Researcher: A glutamine on one of the target's helices lies in the middle of this site, within reach of several residues of a nanobody. The target is a bacterial VRR-NUC domain-containing protein, or possibly one domain of it: MRERDIQALIKQYLQLKGWFVVKIHQSLGSYRGIADLYALKDGEHVWIEVKTPKGRTSKYQERFKEEIESHGGRYIVARGIEDLQKAGL

The starting nanobody is: QVQLVESGGGLVQAGGSLRLSCGASGTIDGIESWGWYRQASGKQRELVASITRSDIALYADSVKGRFTISRDNAKNTVYLQMNSLKPEDTAVYYCKAEDDDEGYDRNYWGQGTQVTVSS

The two are predicted to dock like this:
């Protein structure tokens, strides 16, 4: 299953659970390593990086994760719906 | 550009079945997912079933085991088979197609079709 297929699945799952989900389209002006999805529900914010089962996070993605978490945000690396469920989503 | 037209709604007795169709016109090559939403009077629109281009289907808990979403790529049509219908399934049902092309997100909606389930 390709990464874009996993991303579509995760987005649909979160939408079914009542989240407002936005796909982040990277461009030259984007924050380097920005996550693939942003989700909002009842004031709760979650950034989601989507990976294939064997995919690794880059150093830029790890830096973005650190910036989000150091500011009290929530960041999840998801390879499927199970990772969201384990995180309580 | 994609245009969506729903059909198959109507009045049915509780316990009955309906099959909704969503025909697409235009170029659908970029569509990544399809969904059926419903909106009951005075309520927010809610997603009830979705299917990806890999044919993975997801359902809201309220319709699991009763509703089935499917695709026919040859006809550019998405279906919602609704079985064991309940009065609480009464709503306007909308088809949605999501195109996730690089640079642009495009969401296409149908006009809706009324489903009324009488007790």
């Amino acid at each position: 299953m390709r990464e874009r297929d996993i991303q579509a699945l995760i987005k649909q799952y979160l939408q079914l659970k009542g989240w407002f989900v936005v796909k982040i389209h990277q461009s030259l002006g984007s924050y380097r390593g920005i996550a693939d999805l942003y989700a909002l529900k009842d004031g709760e914010h979650v950034w989601i990086e989507v990976k294939t089962p064997k995919g690794r996070t880059s150093k830029y993605q790890e830096r973005f994760k650190e910036e989000i978490e150091s500011h009290g945000g929530r960041y999840i690396v998801a390879r499927g719906i199970e990772d969201l469920q384990k995180a309580g989503l | 550009q994609v245009q969506l037209v729903e059909s198959g709604g109507g009045l049915v007795q509780a316990g009955g079945s309906l099959r909704l169709s969503c025909g697409a016109s235009g170029t659908i090559d970029g569509i990544e997912s399809w969904g059926w939403y419903r909106q009951a009077s005075g309520k927010q629109r809610e997603l009830v079933a979705s299917i990806t281009r890999s044919d993975i289907a997801l359902y809201a808990d309220s319709v699991k085991g009763r509703f089935t979403i499917s695709r026919d790529n040859a006809k550019n049509t998405v279906y919602l088979q609704m079985n064991s219908l309940k009065p609480e399934d009464t709503a306007v049902y909308y088809c949605k197609a999501e195109d996730d092309d690089e640079g642009y997100d495009r969401n296409y909606w149908g006009q809706g079709t009324q489903v009324t389930v009488s007790s």

How do they meet?

Modeller: These structures and the direction of each binding change come from computation, with no measurement to confirm them. Numbering each chain sequentially, that glutamine is the target's Gln12. Beside it, target Leu9, Tyr13, Leu16 and Ile81 form a hydrophobic patch under the nanobody's CDR2. CDR1 reaches target Arg4, and CDR3 meets target Lys11, Lys23 and His25.

Researcher: What does S33E do in CDR1?

Modeller: The predicted effect is strongly negative. Binder Ser33 rests against target Gln12, and with glutamate there the complex has no reliable pose. A longer, charged side chain may not fit so near the helix.

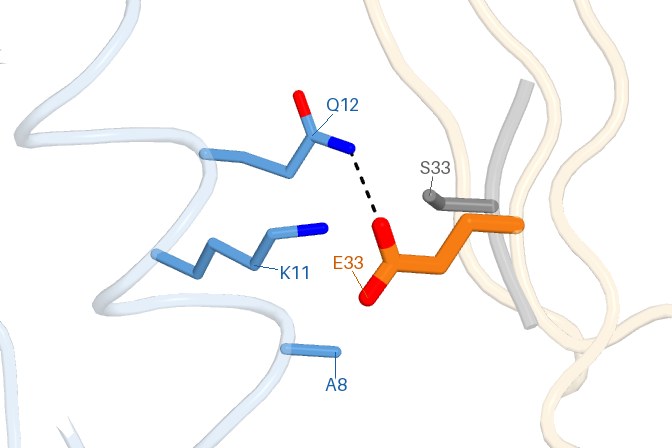
S33E beside target Ala8, Lys11 and Gln12, with the old side chain gray, the new one orange and target residues blue. The close-ups each come from a single predicted structure, whose polar contacts are dashed; only those that persist from model to model count as bonds in the text.

Researcher: And R53H, in CDR2?

Modeller: It underperforms in silico. Binder Arg53 lies near the like charges of target Arg2 and Arg4. Histidine should ease that repulsion, but it only grazes target Arg2 and Asp5, and binder Asp105 stops packing on target His25.

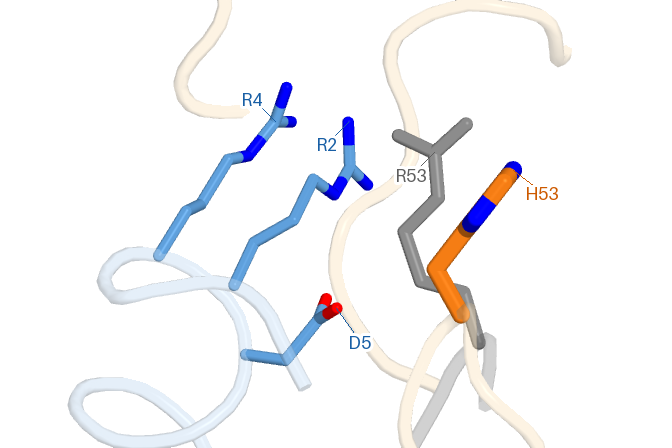
R53H near target Arg2, Arg4 and Asp5.

Researcher: How about I56L+Y59W, both in CDR2?

Modeller: The pair comes out behind in the prediction. Binder Ile56 packs against target Met1 and Leu9, while binder Tyr59 just brushes target Leu16. The variant has no dependable pose, so either the altered branching or the larger ring could be responsible.

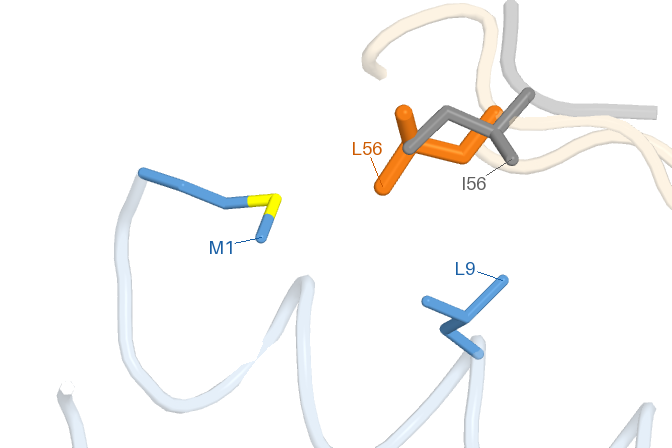
I56L with target Met1 and Leu9.

Researcher: What comes of S54V, in the same loop?

Modeller: It is predicted to improve binding and enters the working design. Serine hardly reaches target Asp5, whereas valine packs against it. Even a charged residue has carbon atoms to lean on, and the branched side chain probably fills a gap there.

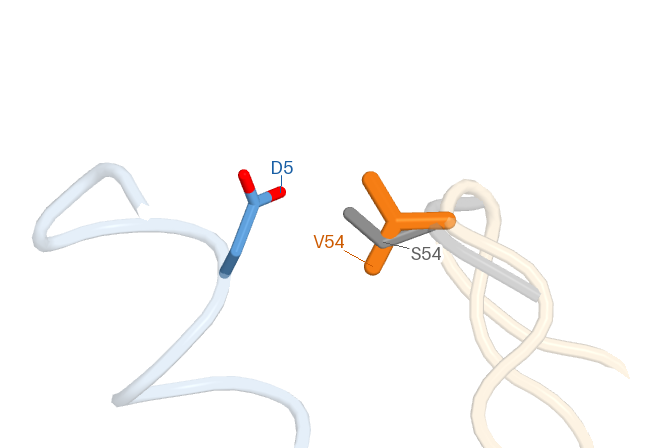
S54V next to target Asp5.

Researcher: What about G103Y+D105E in CDR3?

Modeller: The predicted effect is about neutral, and neither change is kept. Tyrosine skims target His25 just as glycine does. The longer acid at binder position 105 trades a faint touch on that histidine for a salt bridge with target Lys11, with no net benefit for the pair.

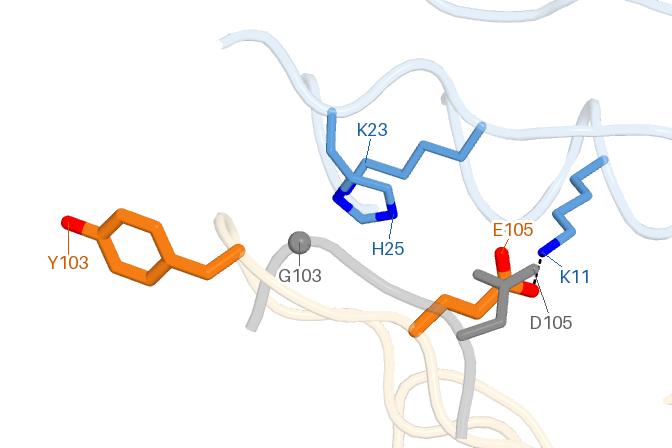
G103Y+D105E with target Lys11, Lys23 and His25.

Researcher: How does R53K+E98V fare?

Modeller: It underperforms badly in silico. Lysine keeps a positive charge near target Arg4 and also approaches target Arg2. In CDR3, valine cannot replace binder Glu98's salt bridge to target Lys11. Binder Tyr104 gains packing on target His25, but framework Leu47 leaves target Gln15. The lost bridge is a plausible cause, though it isn't isolated.

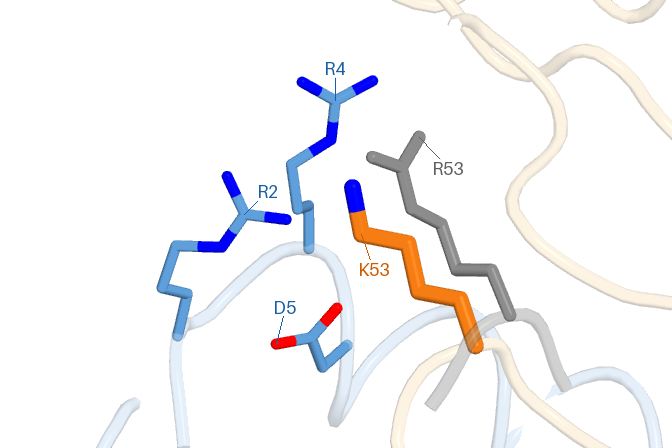
R53K near target Arg2, Arg4 and Asp5.

Researcher: And S50N+I51P, at the start of CDR2?

Modeller: That is predicted to impair binding severely. Binder Ser50 packs on and hydrogen-bonds to target Gln12, which binder Ile51 only grazes. No trustworthy pose remains afterwards. Asparagine may crowd the glutamine, or proline, lacking a backbone NH, may distort the binder's strand.

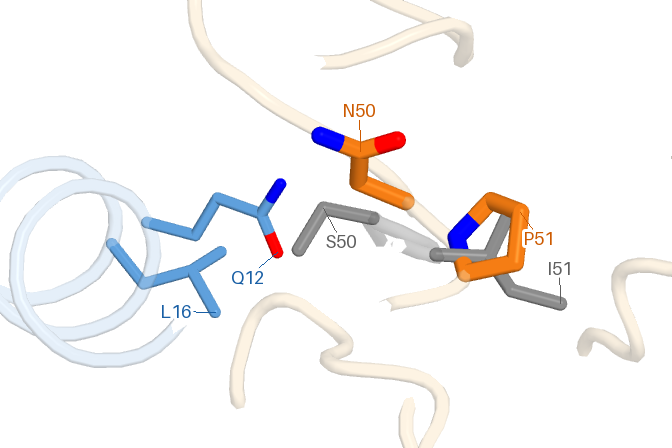
S50N+I51P with target Gln12 and Leu16.

Researcher: What happens with E32T+S33A in CDR1?

Modeller: It comes out far ahead in the prediction, and both changes join Val54 in the working design. Threonine packs on target Arg4 in place of glutamate's salt bridge, and alanine keeps serine's packing on target Gln12 without its hydrogen bond.

Elsewhere, target Arg4 gains a hydrogen bond from the backbone of binder Gly30 and a salt bridge with binder Asp100, while binder Glu98 hydrogen-bonds to target Gln15. The smaller pair may let the loops settle better, though neither change can claim the credit alone.

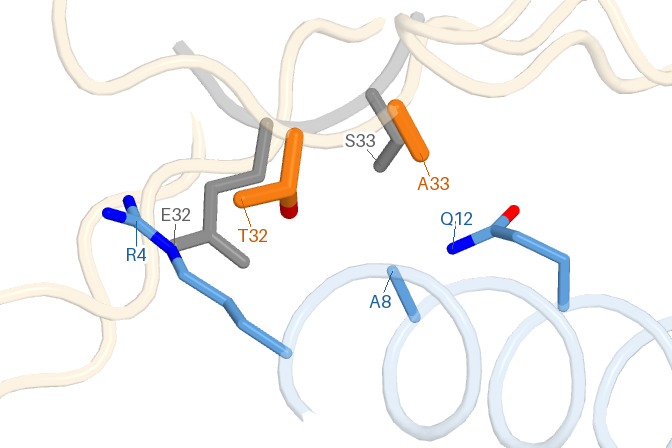
E32T+S33A with target Arg4, Ala8 and Gln12.

Researcher: How does R53K+L58M compare with that?

Modeller: Its predicted effect is heavily negative. Lysine still faces the like charge of target Arg4, and methionine covers the same residues as binder Leu58: target Leu9, Gln12, Tyr13, Leu16 and Ile81. Binder Ser50 gains a backbone hydrogen bond to target Gln12, but binder Ala33 loses its packing there, and binder Gly30 and Glu98 each lose a hydrogen bond. Touching the same residues may not mean fitting equally well, although lysine could share the blame.

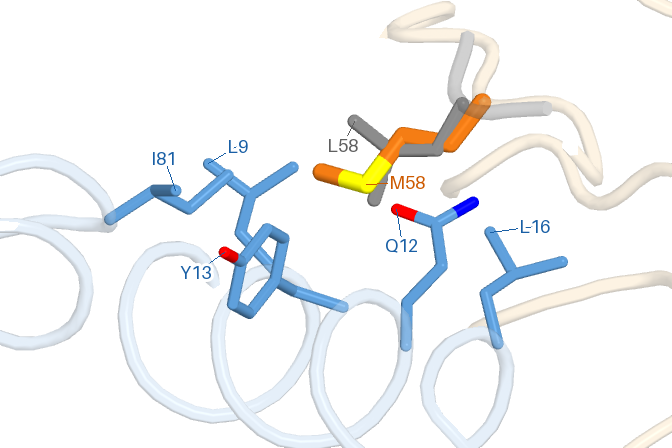
L58M against target Leu9, Gln12, Tyr13, Leu16 and Ile81.

Researcher: And L58G by itself?

Modeller: It is predicted to impair binding. Glycine leaves the hydrophobic patch largely uncovered, and binder Ala33 and Thr52 lose their packing too. New backbone hydrogen bonds from binder Ser50 and Ile56 to target Gln12, and a salt bridge from binder Asp100 to target Lys11, apparently cannot replace the buried leucine.

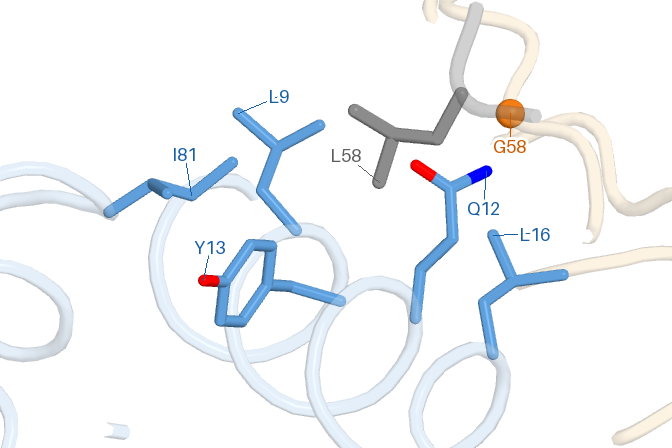
L58G at target Leu9, Gln12, Tyr13, Leu16 and Ile81.

Researcher: What does T32Q+D99K do, across CDR1 and CDR3?

Modeller: It outperforms the working design in silico, and both changes are carried forward. Glutamine packs on target Arg4 as threonine does, and neither residue at binder position 99 holds a lasting contact. Binder Tyr104 gains packing on target His25, while binder Gly30 loses its hydrogen bond and binder Asp100 its packing on target Lys23. These contacts don't clearly explain the gain.

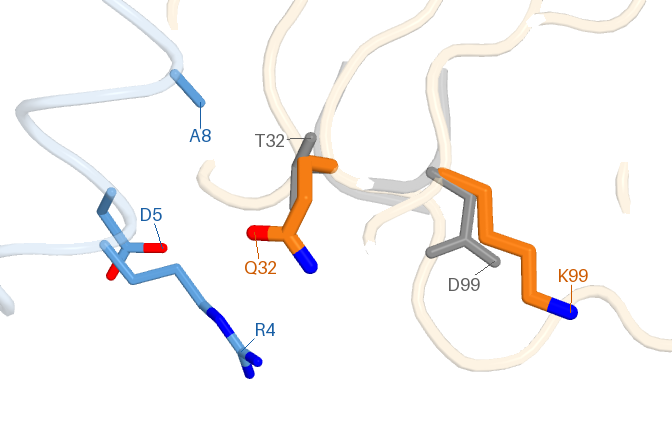
T32Q+D99K, with target Arg4, Asp5 and Ala8 drawn.

Researcher: What about G103Y+Y104P in CDR3?

Modeller: The prediction puts it behind. Binder Gly103 makes a backbone hydrogen bond to target His25 and binder Tyr104 packs on it, but neither replacement stays in contact. Binder Glu98 also lets go of target Gln15, and binder Asp105 of target Lys11 and Lys23. Despite new contacts, including binder Glu102 on target His25, stiffening the loop probably costs it a useful shape.

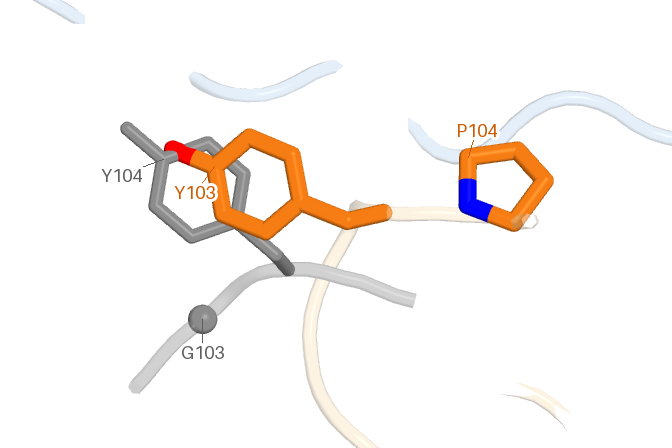
G103Y+Y104P, with the old binder laid onto the new pose and no target residue close enough to draw.

Researcher: And R53W+Y104S?

Modeller: The predicted effect is negative. Tryptophan packs on and hydrogen-bonds to target Asp5, which arginine now only brushes. Serine gives up most of tyrosine's contact with target His25, although binder Asp105 gains a hydrogen bond there. Losing the ring may outweigh those gains, or tryptophan may carry a cost of its own.

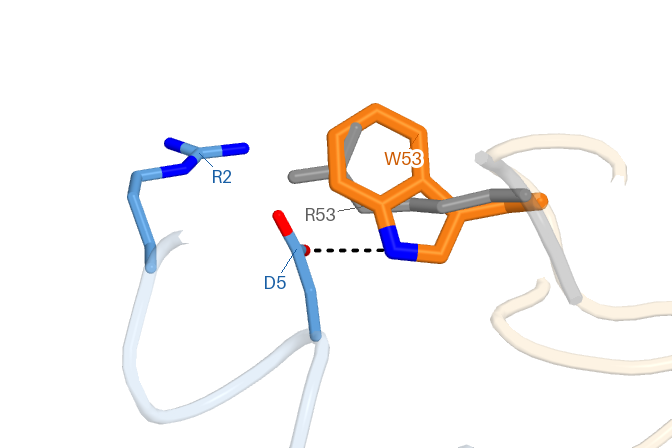
R53W near target Arg2 and Asp5.

Researcher: How does L58A+D100E do?

Modeller: It falls far behind in the prediction. Alanine retains only target Gln12 from leucine's contacts, and binder Ala33, Thr52 and Val54 lose their packing. Glutamate keeps aspartate's salt bridge to target Lys23, adds one to target Arg4 and packs on target His25. As with glycine at binder position 58, extra polar contacts seem a poor trade for covering the hydrophobic patch.

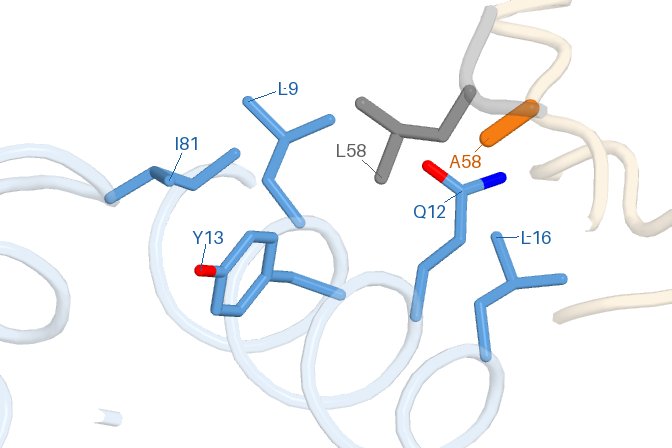
L58A at target Leu9, Gln12, Tyr13, Leu16 and Ile81.

Researcher: What about E98M+E102H in CDR3?

Modeller: In silico, it underperforms. Binder Glu98 forms a salt bridge with target Lys11 and hydrogen bonds with target Gln12 and Gln15, whereas methionine merely packs on target Ala8 and Lys11. Binder position 102 only skims target His25 either way. Although binder Gly103 and Asp105 gain polar contacts with target Lys23, losing Glu98's network is the likelier cause.

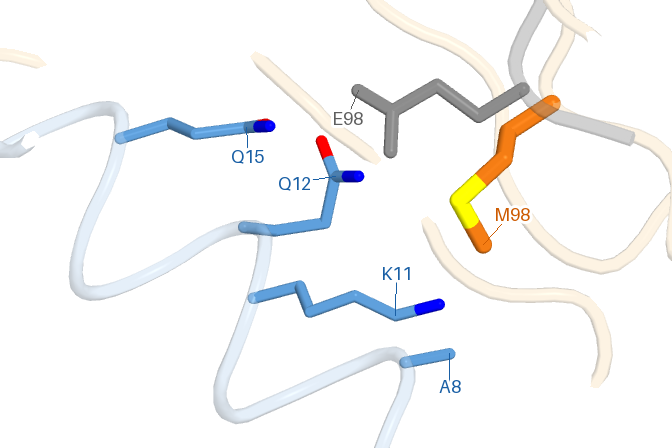
E98M with target Ala8, Lys11, Gln12 and Gln15.

Researcher: And R53G+Y104R?

Modeller: Predicted binding is essentially unchanged, so the working design stays. Glycine drops arginine's faint contact with target Asp5, and the new arginine only grazes target His25, where tyrosine packs. Either neither original side chain is indispensable, or the two changes offset each other.

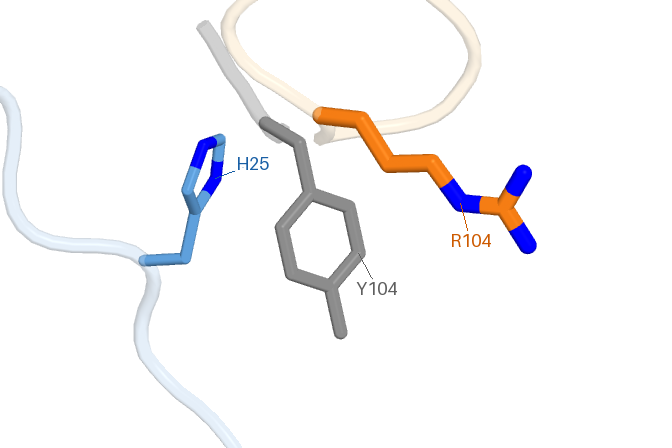
Y104R beside target His25.

Researcher: What does S50D do in CDR2?

Modeller: It is predicted to impair binding. Aspartate packs on target Gln12 just as serine does, so the contacts offer no explanation. One possibility is that a larger, charged group is awkward to bury near target Leu16.

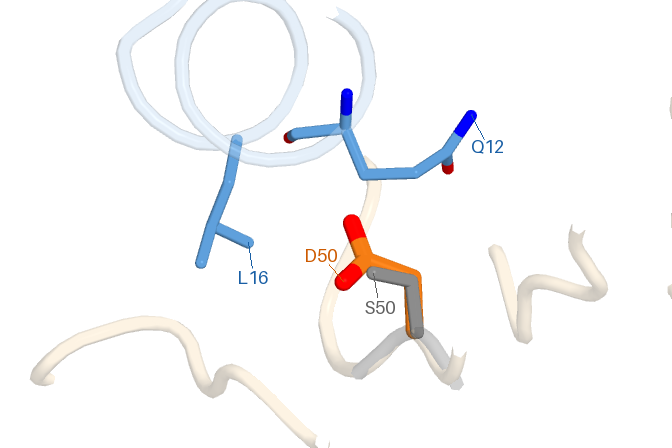
S50D with target Gln12 and Leu16.

Researcher: And S50D+V54T together?

Modeller: The predicted effect is sharply negative. Binder Ser50 and Val54 pack on target Gln12 and Asp5 respectively, and the variant has no convincing pose. The setback exceeds that of S50D alone, suggesting that swapping a valine methyl for a hydroxyl adds a cost. That fits valine's advantage over serine.

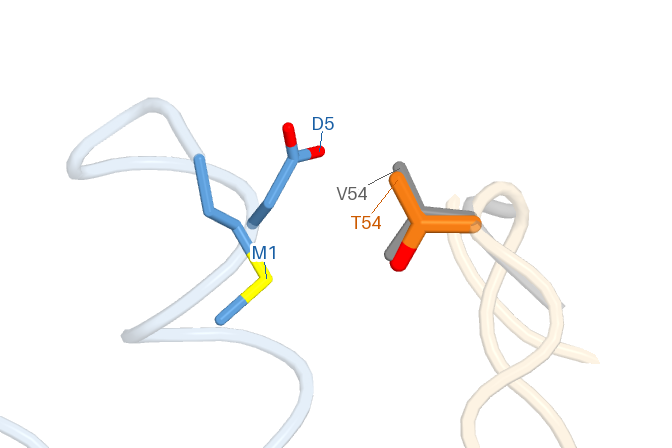
V54T near target Met1 and Asp5, with the variant laid onto the earlier design's pose.

Researcher: Which design is best overall?

Modeller: The one carrying E32Q+S33A+S54V+D99K relative to the start. It comes out far ahead of the starting nanobody in the prediction, with a confidently modelled interface: QVQLVESGGGLVQAGGSLRLSCGASGTIDGIQAWGWYRQASGKQRELVASITRVDIALYADSVKGRFTISRDNAKNTVYLQMNSLKPEDTAVYYCKAEKDDEGYDRNYWGQGTQVTVSS

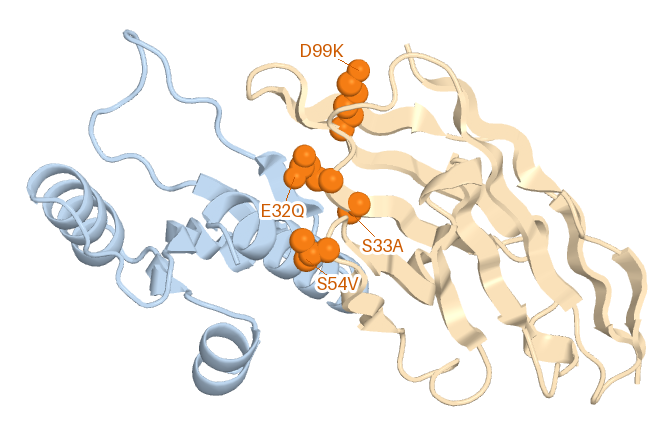
The whole final complex, with the target pale blue, the binder pale orange and the side chains that differ from the start as orange spheres.

Researcher: So what does this target want from a binder?

Modeller: The predictions favor a snug nonpolar center, with binder Leu58 on target Leu9, Tyr13, Leu16 and Ile81, supported by binder Leu47, Thr52 and Ile56. They favor small, uncharged residues at binder positions 33 and 50 against target Gln12, and valine at 54 against target Asp5. A neutral polar residue at binder position 32 appears to suit target Arg4, though that change is never isolated.

In CDR3, they favor keeping Glu98 for target Lys11, Gln12 and Gln15. Binder Asp100 and Asp105 also pair with target lysines, and binder Gly103 and Tyr104 meet target His25, though the case for these is weaker.

They argue against shrinking binder Leu58, making Glu98 nonpolar, or placing acids at 33 or 50, and, less certainly, against proline at 51 or 104 and lysine at 53. An added salt bridge or hydrogen bond is no assurance of better predicted binding, especially when central packing is lost.